Biochemist: The target is small ribosomal subunit protein bS6 from Thermotogota. The site is mostly an open face of strands and loops, where aromatic and aliphatic side chains lie among charged ones. How does a minibinder cover the greasy parts without stranding polar groups?

The target reads: MRIYETMFIIKPDVSEEERNKLVENVKKFLEERVKAQVETVDRWGIRKLAYKIGKYFEGDYTVMYFRSNGQGLDQLENYFKVHPEFMRWQTFRREDLEKKERRAARQKTGETQENVSQEESSTN

The starting binder reads: DEERRSLIAEIFSYMFMYFGDDPSRLSEEDRRLHEKFARIIFDEDASIETLKQALEELERLMSQ

Structure prediction before any mutation:
């Protein structure tokens, strides 16, 4: 089972009620279409963009943390592309967290090698 | 914590502009850069200085 995070930005002039609904719809898509286990939905709120997107200088940021076998992620990308309320999105595989979980499991069996877990983490 | 999220938000919006929406179409060098920045923004232990340096690096890439 793989670990993912998806970050996306909603247009800030979409009403708060509609932004909440859009976030819930992404969660439902992950659960129903991607068959993901969504573990957290973290609303960061309206934040400054590094550059203007269309007429917008801000966006409503959300991060979702989920587990999946990796199937259906192309459909998630397409979902964002076909709904114009989303300005930006990216899904990232958290191999670093997957390695930390394997290290933790080995510690329960008495195998502890910080060097091993550090070597297999992401490059800094 | 609010400063961290604001920096990450700016880095993320730059990443999308520079790398686009499909990392599989990137050159090997750009894919490595994309992975580098992705790991930085999700690293809970990354310092504010590390985040500022990442943003500056992306700004330089965008200006070339």
């Amino acid at each position: 089972m793989r670990i993912y995070e998806t970050m996306f930005i909603i247009k800030p002039d979409v009403s708060e009620e509609e932004r909440n609904k859009l976030v819930e719809n992404v969660k439902k898509f992950l659960e129903e279409r991607v068959k993901a286990q969504v573990e957290t939905v973290d609303r960061w709120g309206i934040r400054k963009l590094a550059y203007k997107i269309g007429k917008y200088f801000e966006g409503d940021y959300t991060v979702m943390y989920f587990r999946s076998n990796g199937q259906g992620l192309d459909q998630l990308e397409n979902y964002f592309k076909v709904h114009p309320e989303f300005m930006r999105w990216q899904t990232f595989r958290r191999e670093d967290l997957e390695k930390k979980e394997r290290r933790a499991a080995r510690q329960k069996t008495g195998e502890t090698q910080e060097n091993v877990s550090q070597e297999e983490s992401s490059t800094n | 914590d609010e400063e961290r999220r604001s920096l990450i938000a700016e880095i993320f919006s730059y990443m999308f502009m520079y790398f686009g929406d499909d990392p599989s179409r990137l050159s090997e060098e750009d894919r490595r850069l994309h992975e580098k920045f992705a790991r930085i923004i999700f690293d809970e232990d990354a310092s504010i200085e590390t985040l500022k340096q990442a943003l500056e690096e992306l700004e330089r890439l965008m200006s070339q």

Structural biologist: All structures and outcomes here are computed, with each swap judged from a predicted interface rather than measured. The binder's first helix runs past target W44, R47 and Y51, setting binder F12 against target M7, I9 and W89. Its second helix lies over target F92.

Biochemist: The first trial is R39K, in the binder's second helix.

Structural biologist: The calculation neither favors nor disfavors it. Arginine only grazes target D96, and lysine finds no lasting partner, so little seems to be at stake. The starting design remains the current lead.

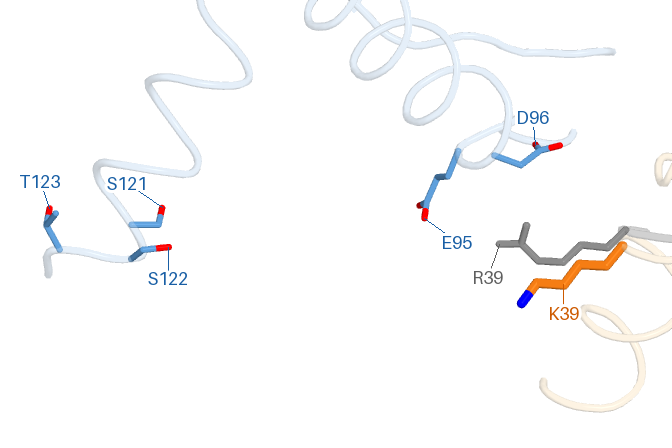
Binder R39K near target E95 and D96, with the old side chain gray, the new one orange and target residues blue, as in all close-ups. Dashes in these pictures mark polar contacts in a single prediction; the text counts only contacts that most of the models share.

Biochemist: What about M17Q, in the first helix?

Structural biologist: It comes out about even and is not kept. Glutamine rests against target Y51 as methionine does, suggesting that a polar side chain of similar length can serve there.

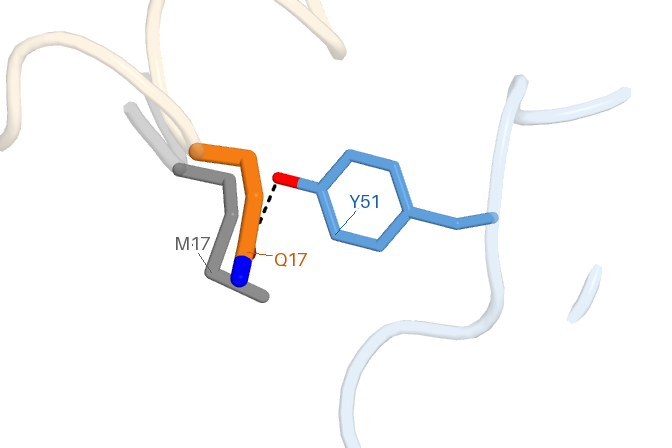
Binder M17Q beside target Y51.

Biochemist: And an aromatic ring at binder position 39, R39F?

Structural biologist: Again the calculation has no preference. The ring leans on target D96, which arginine only brushes, but a carboxylate offers little hydrophobic surface to bury. R39 stays.

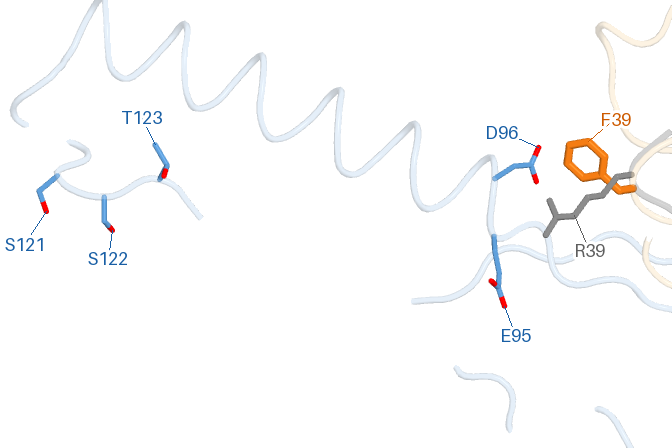
Binder R39F near target E95 and D96.

Biochemist: The next trial pairs R5K with A9I, both in the first helix.

Structural biologist: The pair is favored and becomes the current lead. Binder K5 keeps arginine's contact with target W44 and still sits near the like charge of R47, but loses the salt bridge to D42. At binder position 9, alanine touches target R47 and Y61, while isoleucine also reaches W44. Hydrogen bonds from binder positions 6, 9 and 13 disappear. Extra nonpolar packing may outweigh those losses, though neither swap can be credited alone.

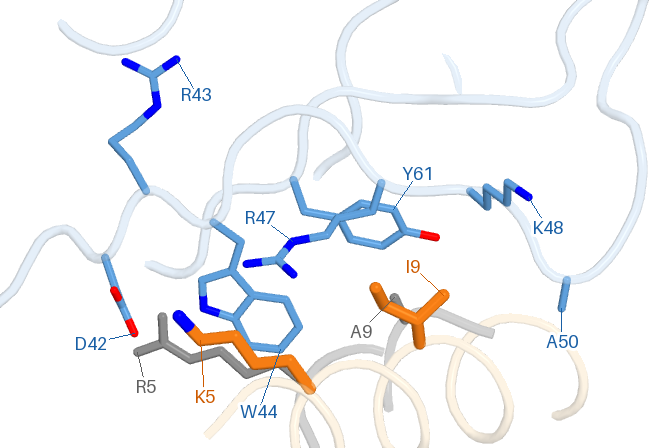
Binder R5K and A9I among target D42, W44, R47 and Y61.

Biochemist: How does I8E in the first helix fare together with F42M in the second?

Structural biologist: The calculation strongly disfavors them, and no reliable binding arrangement emerges. In the current lead, binder I8 lies against target W44, and binder F42 against target E5, M7, V63 and F92. Putting a charge on a nonpolar contact could be costly, as could removing the ring. Both swaps are dropped.

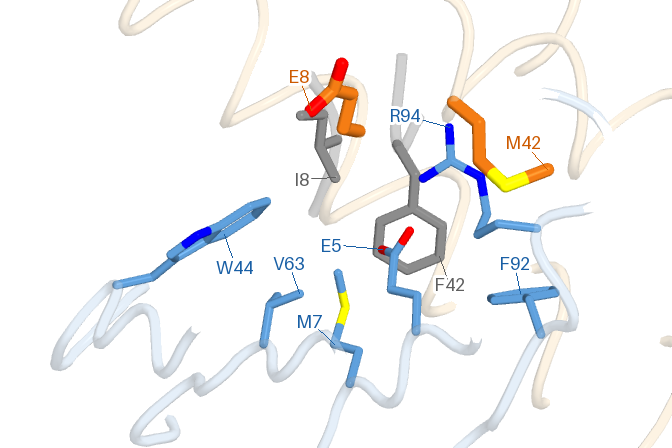
Binder I8E and F42M with target E5, M7, W44, V63 and F92.

Biochemist: What does the binder's F42Q do alone?

Structural biologist: It is strongly disfavored, again with no trustworthy placement of the binder. This isolates position 42. A flexible amide presumably cannot replace a broad hydrophobic ring against target M7, V63 and F92, so F42 stays.

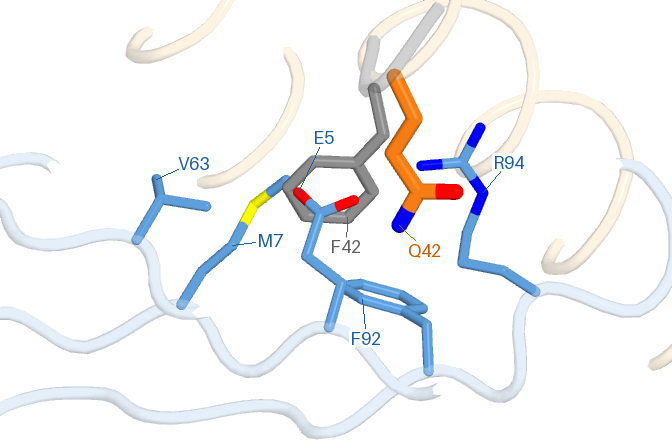
Binder F42Q with target M7, V63 and F92.

Biochemist: Back in the first helix, what of M15Q?

Structural biologist: The calculation favors it by a wide margin, and it joins the current lead. Methionine lies against target F92, whereas glutamine hydrogen-bonds to target Q90. Binder F12 also gains contact with target R88, and binder F42 with Q90. My inference is that an amide, able to donate and accept hydrogen bonds, suits this polar spot on the strand.

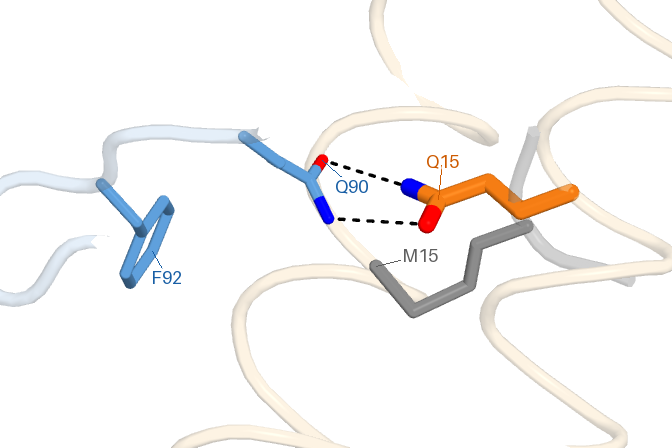
Binder M15Q beside target Q90 and F92.

Biochemist: Then another amide on that helix, M17N?

Structural biologist: That one is disfavored, so M17 stays. Asparagine still touches target Y51, and the contacts offer no clear explanation. Since glutamine is tolerated, shorter reach or asparagine's poorer fit in helices is likelier than polarity.

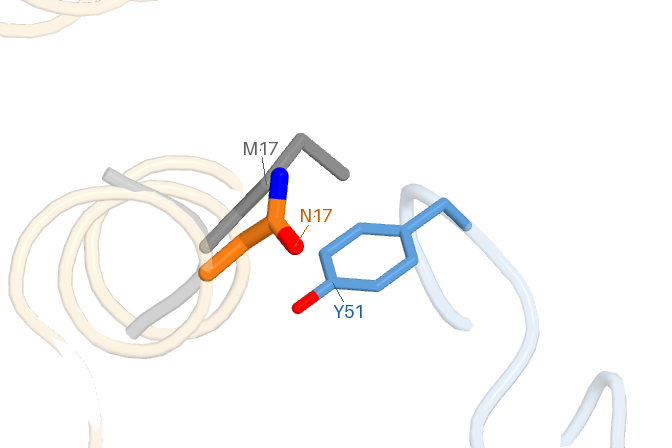
Binder M17N beside target Y51.

Biochemist: What happens with I9L, which exchanges isomers in the binder's first helix?

Structural biologist: It is heavily disfavored and discarded. Leucine meets the same target residues, W44, R47 and Y61, so the contacts do not account for the drop. Isoleucine branches closer to the backbone, and that shape may fit better between them.

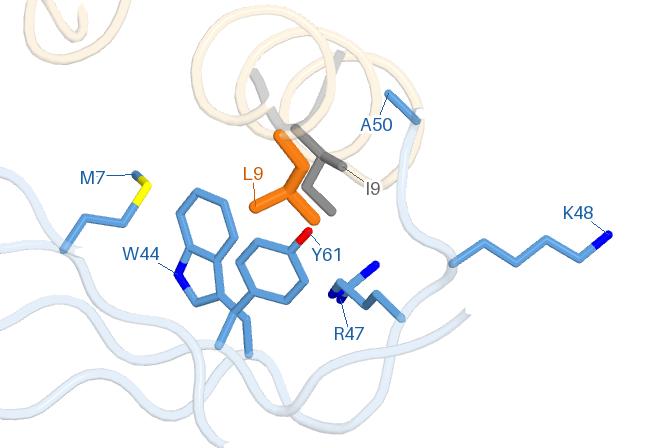
Binder I9L among target W44, R47 and Y61.

Biochemist: And reversing the charge near the start of that helix, with K5E?

Structural biologist: The calculation disfavors the reversal. Glutamate keeps the contact with target W44 and replaces a like-charge approach to R47 with a salt bridge. However, binder E2 loses its own bridge to R47, so the new pairing may simply displace an existing one. K5 is retained.

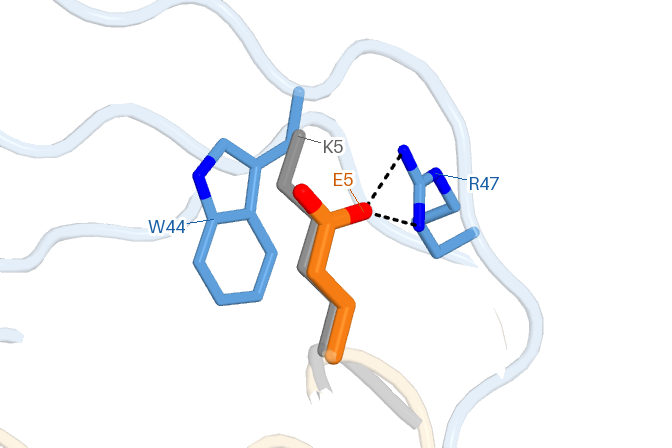
Binder K5E beside target W44 and R47.

Biochemist: Y14G removes a whole side chain from the first helix. What follows?

Structural biologist: It is neither favored nor disfavored. Tyrosine lies against target A50 and Y51, while glycine scarcely reaches Y51. Binder S13 loses its backbone hydrogen bond to Y51, but binder M62 comes into contact with that ring, perhaps compensating. The current lead keeps Y14.

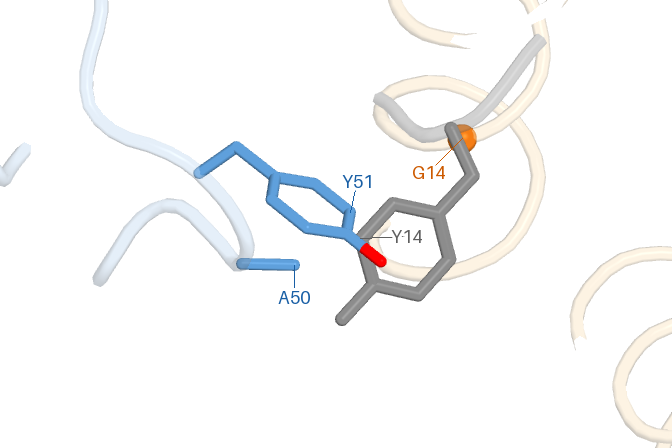
Binder Y14G beside target A50 and Y51.

Biochemist: And glycine earlier in the same helix, I9G?

Structural biologist: This is strongly disfavored. Isoleucine's packing against target W44, R47 and Y61 dwindles to a faint touch on Y61. Glycine probably leaves a gap and may loosen the helix. Taken with leucine, this suggests that both bulk and shape matter, and binder I9 stays.

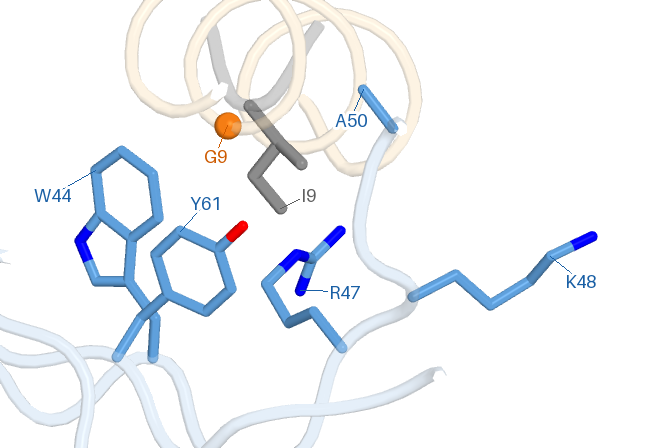
Binder I9G among target W44, R47 and Y61.

Biochemist: What about shortening the first-helix amide with Q15N?

Structural biologist: The calculation disfavors it sharply. Glutamine hydrogen-bonds to target Q90, but asparagine, one methylene shorter, hardly reaches it. Binder F42 also loses contact with Q90, and binder D45 its salt bridge to target K100. The amide apparently needs glutamine's length, so Q15 remains.

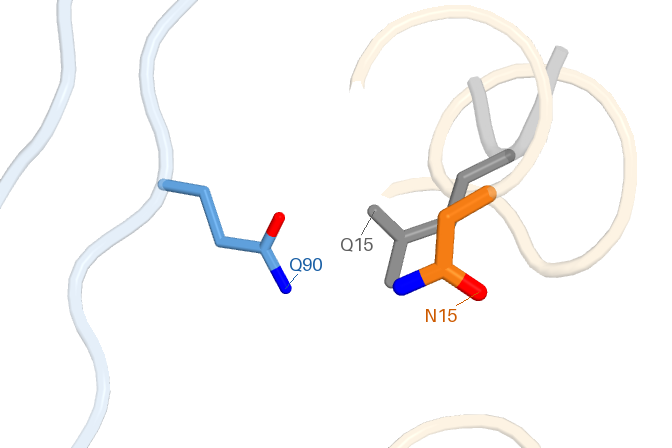
Binder Q15N beside target Q90.

Biochemist: The next trial combines K5Y and F42Q, one in each helix.

Structural biologist: The combination is disfavored and set aside. The binder settles in a different orientation, with its Y5 against target D96, whereas K5 lies on W44. Binder Q42 has no stable partner, losing the ring's packing and the backbone hydrogen bond to target R94. That agrees with F42Q alone, but leaves the tyrosine's own effect unclear.

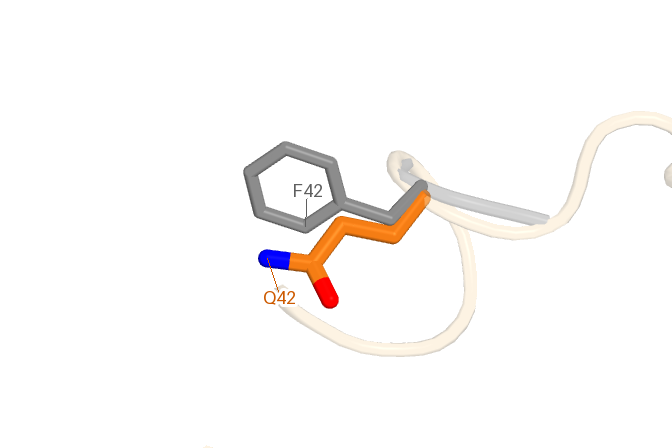
Binder F42Q, with the old binder overlaid on the new pose and no target residue near enough to draw.

Biochemist: How about S13D, in the first helix?

Structural biologist: It is favored by the calculation and enters the current lead. Serine touches target Y51 and makes a backbone hydrogen bond with it. Aspartate keeps both, packs against target A50, and adds hydrogen bonds to the A50 backbone and to Y61. Binder Y14 also gains a bond to the A50 backbone. Some packing by binder E10, F12 and F42 is lost, but the short carboxylate plausibly makes up for it by anchoring this loop.

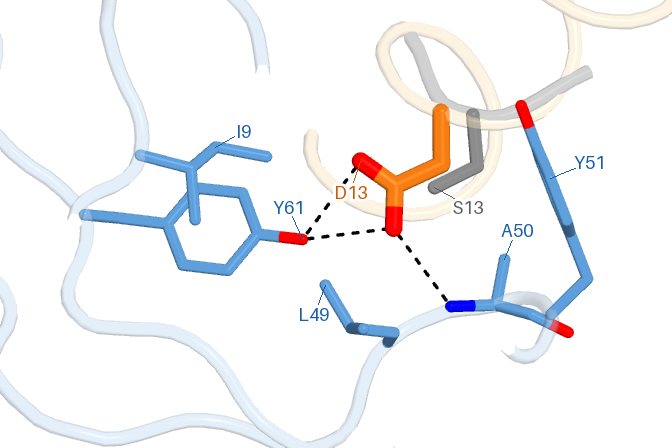
Binder S13D among target A50, Y51 and Y61.

Biochemist: And D13K in that helix, with F42I in the second?

Structural biologist: Together they are strongly disfavored, and the binder is repositioned. Binder K13 abandons aspartate's network at target A50, Y51 and Y61, instead lying against target F92 and forming a salt bridge with target E5, near the like charge of R94. Binder I42 holds no consistent contact. Both positions lose their usual partners, so the blame cannot be divided, and neither swap is kept.

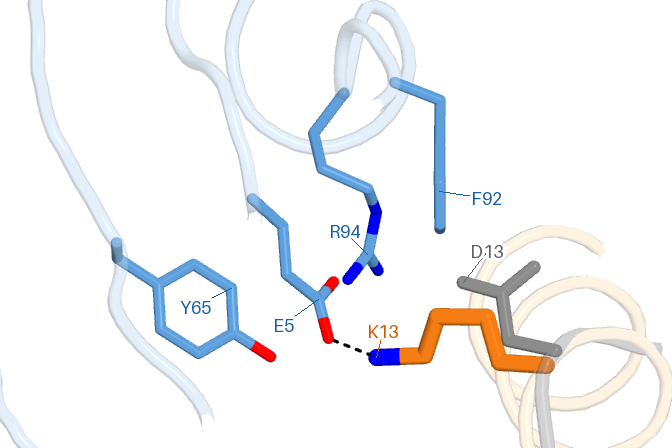
Binder D13K near target E5, F92 and R94, with the old binder overlaid on the new pose.

Biochemist: Which design comes out best overall?

Structural biologist: The one carrying R5K, A9I, S13D and M15Q. It is strongly favored over the start, with a confidently predicted interface, though whether it really binds is unknown.

Its sequence is: DEERKSLIIEIFDYQFMYFGDDPSRLSEEDRRLHEKFARIIFDEDASIETLKQALEELERLMSQ

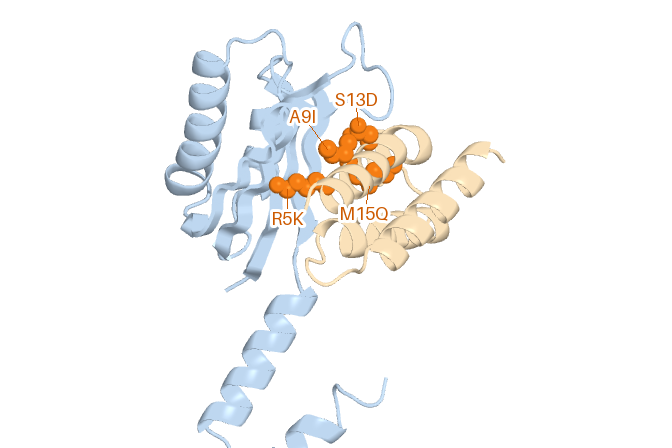
The whole final complex, with the target pale blue, the binder pale orange and side chains that differ from the start as orange spheres.

Biochemist: So what does this target want from a binder?

Structural biologist: The predictions favor hydrophobic anchors flanked by polar groups of the right reach. On the binder, that means isoleucine at 9 against target W44, R47 and Y61, and phenylalanine at 42 against target M7 and F92. Binder I8 and F12 add to the nonpolar surface, although neither is tested alone. Aspartate at 13 suits the target's A50–Y51 loop and Y61, and glutamine at 15 suits target Q90. Binder positions 14 and 39 look tolerant, and 17 accepts methionine or glutamine.

The predictions argue against leucine or glycine at binder position 9, glutamine at 42, asparagine at 15 or 17, and a glutamate at 5 that may compete with binder E2 for target R47.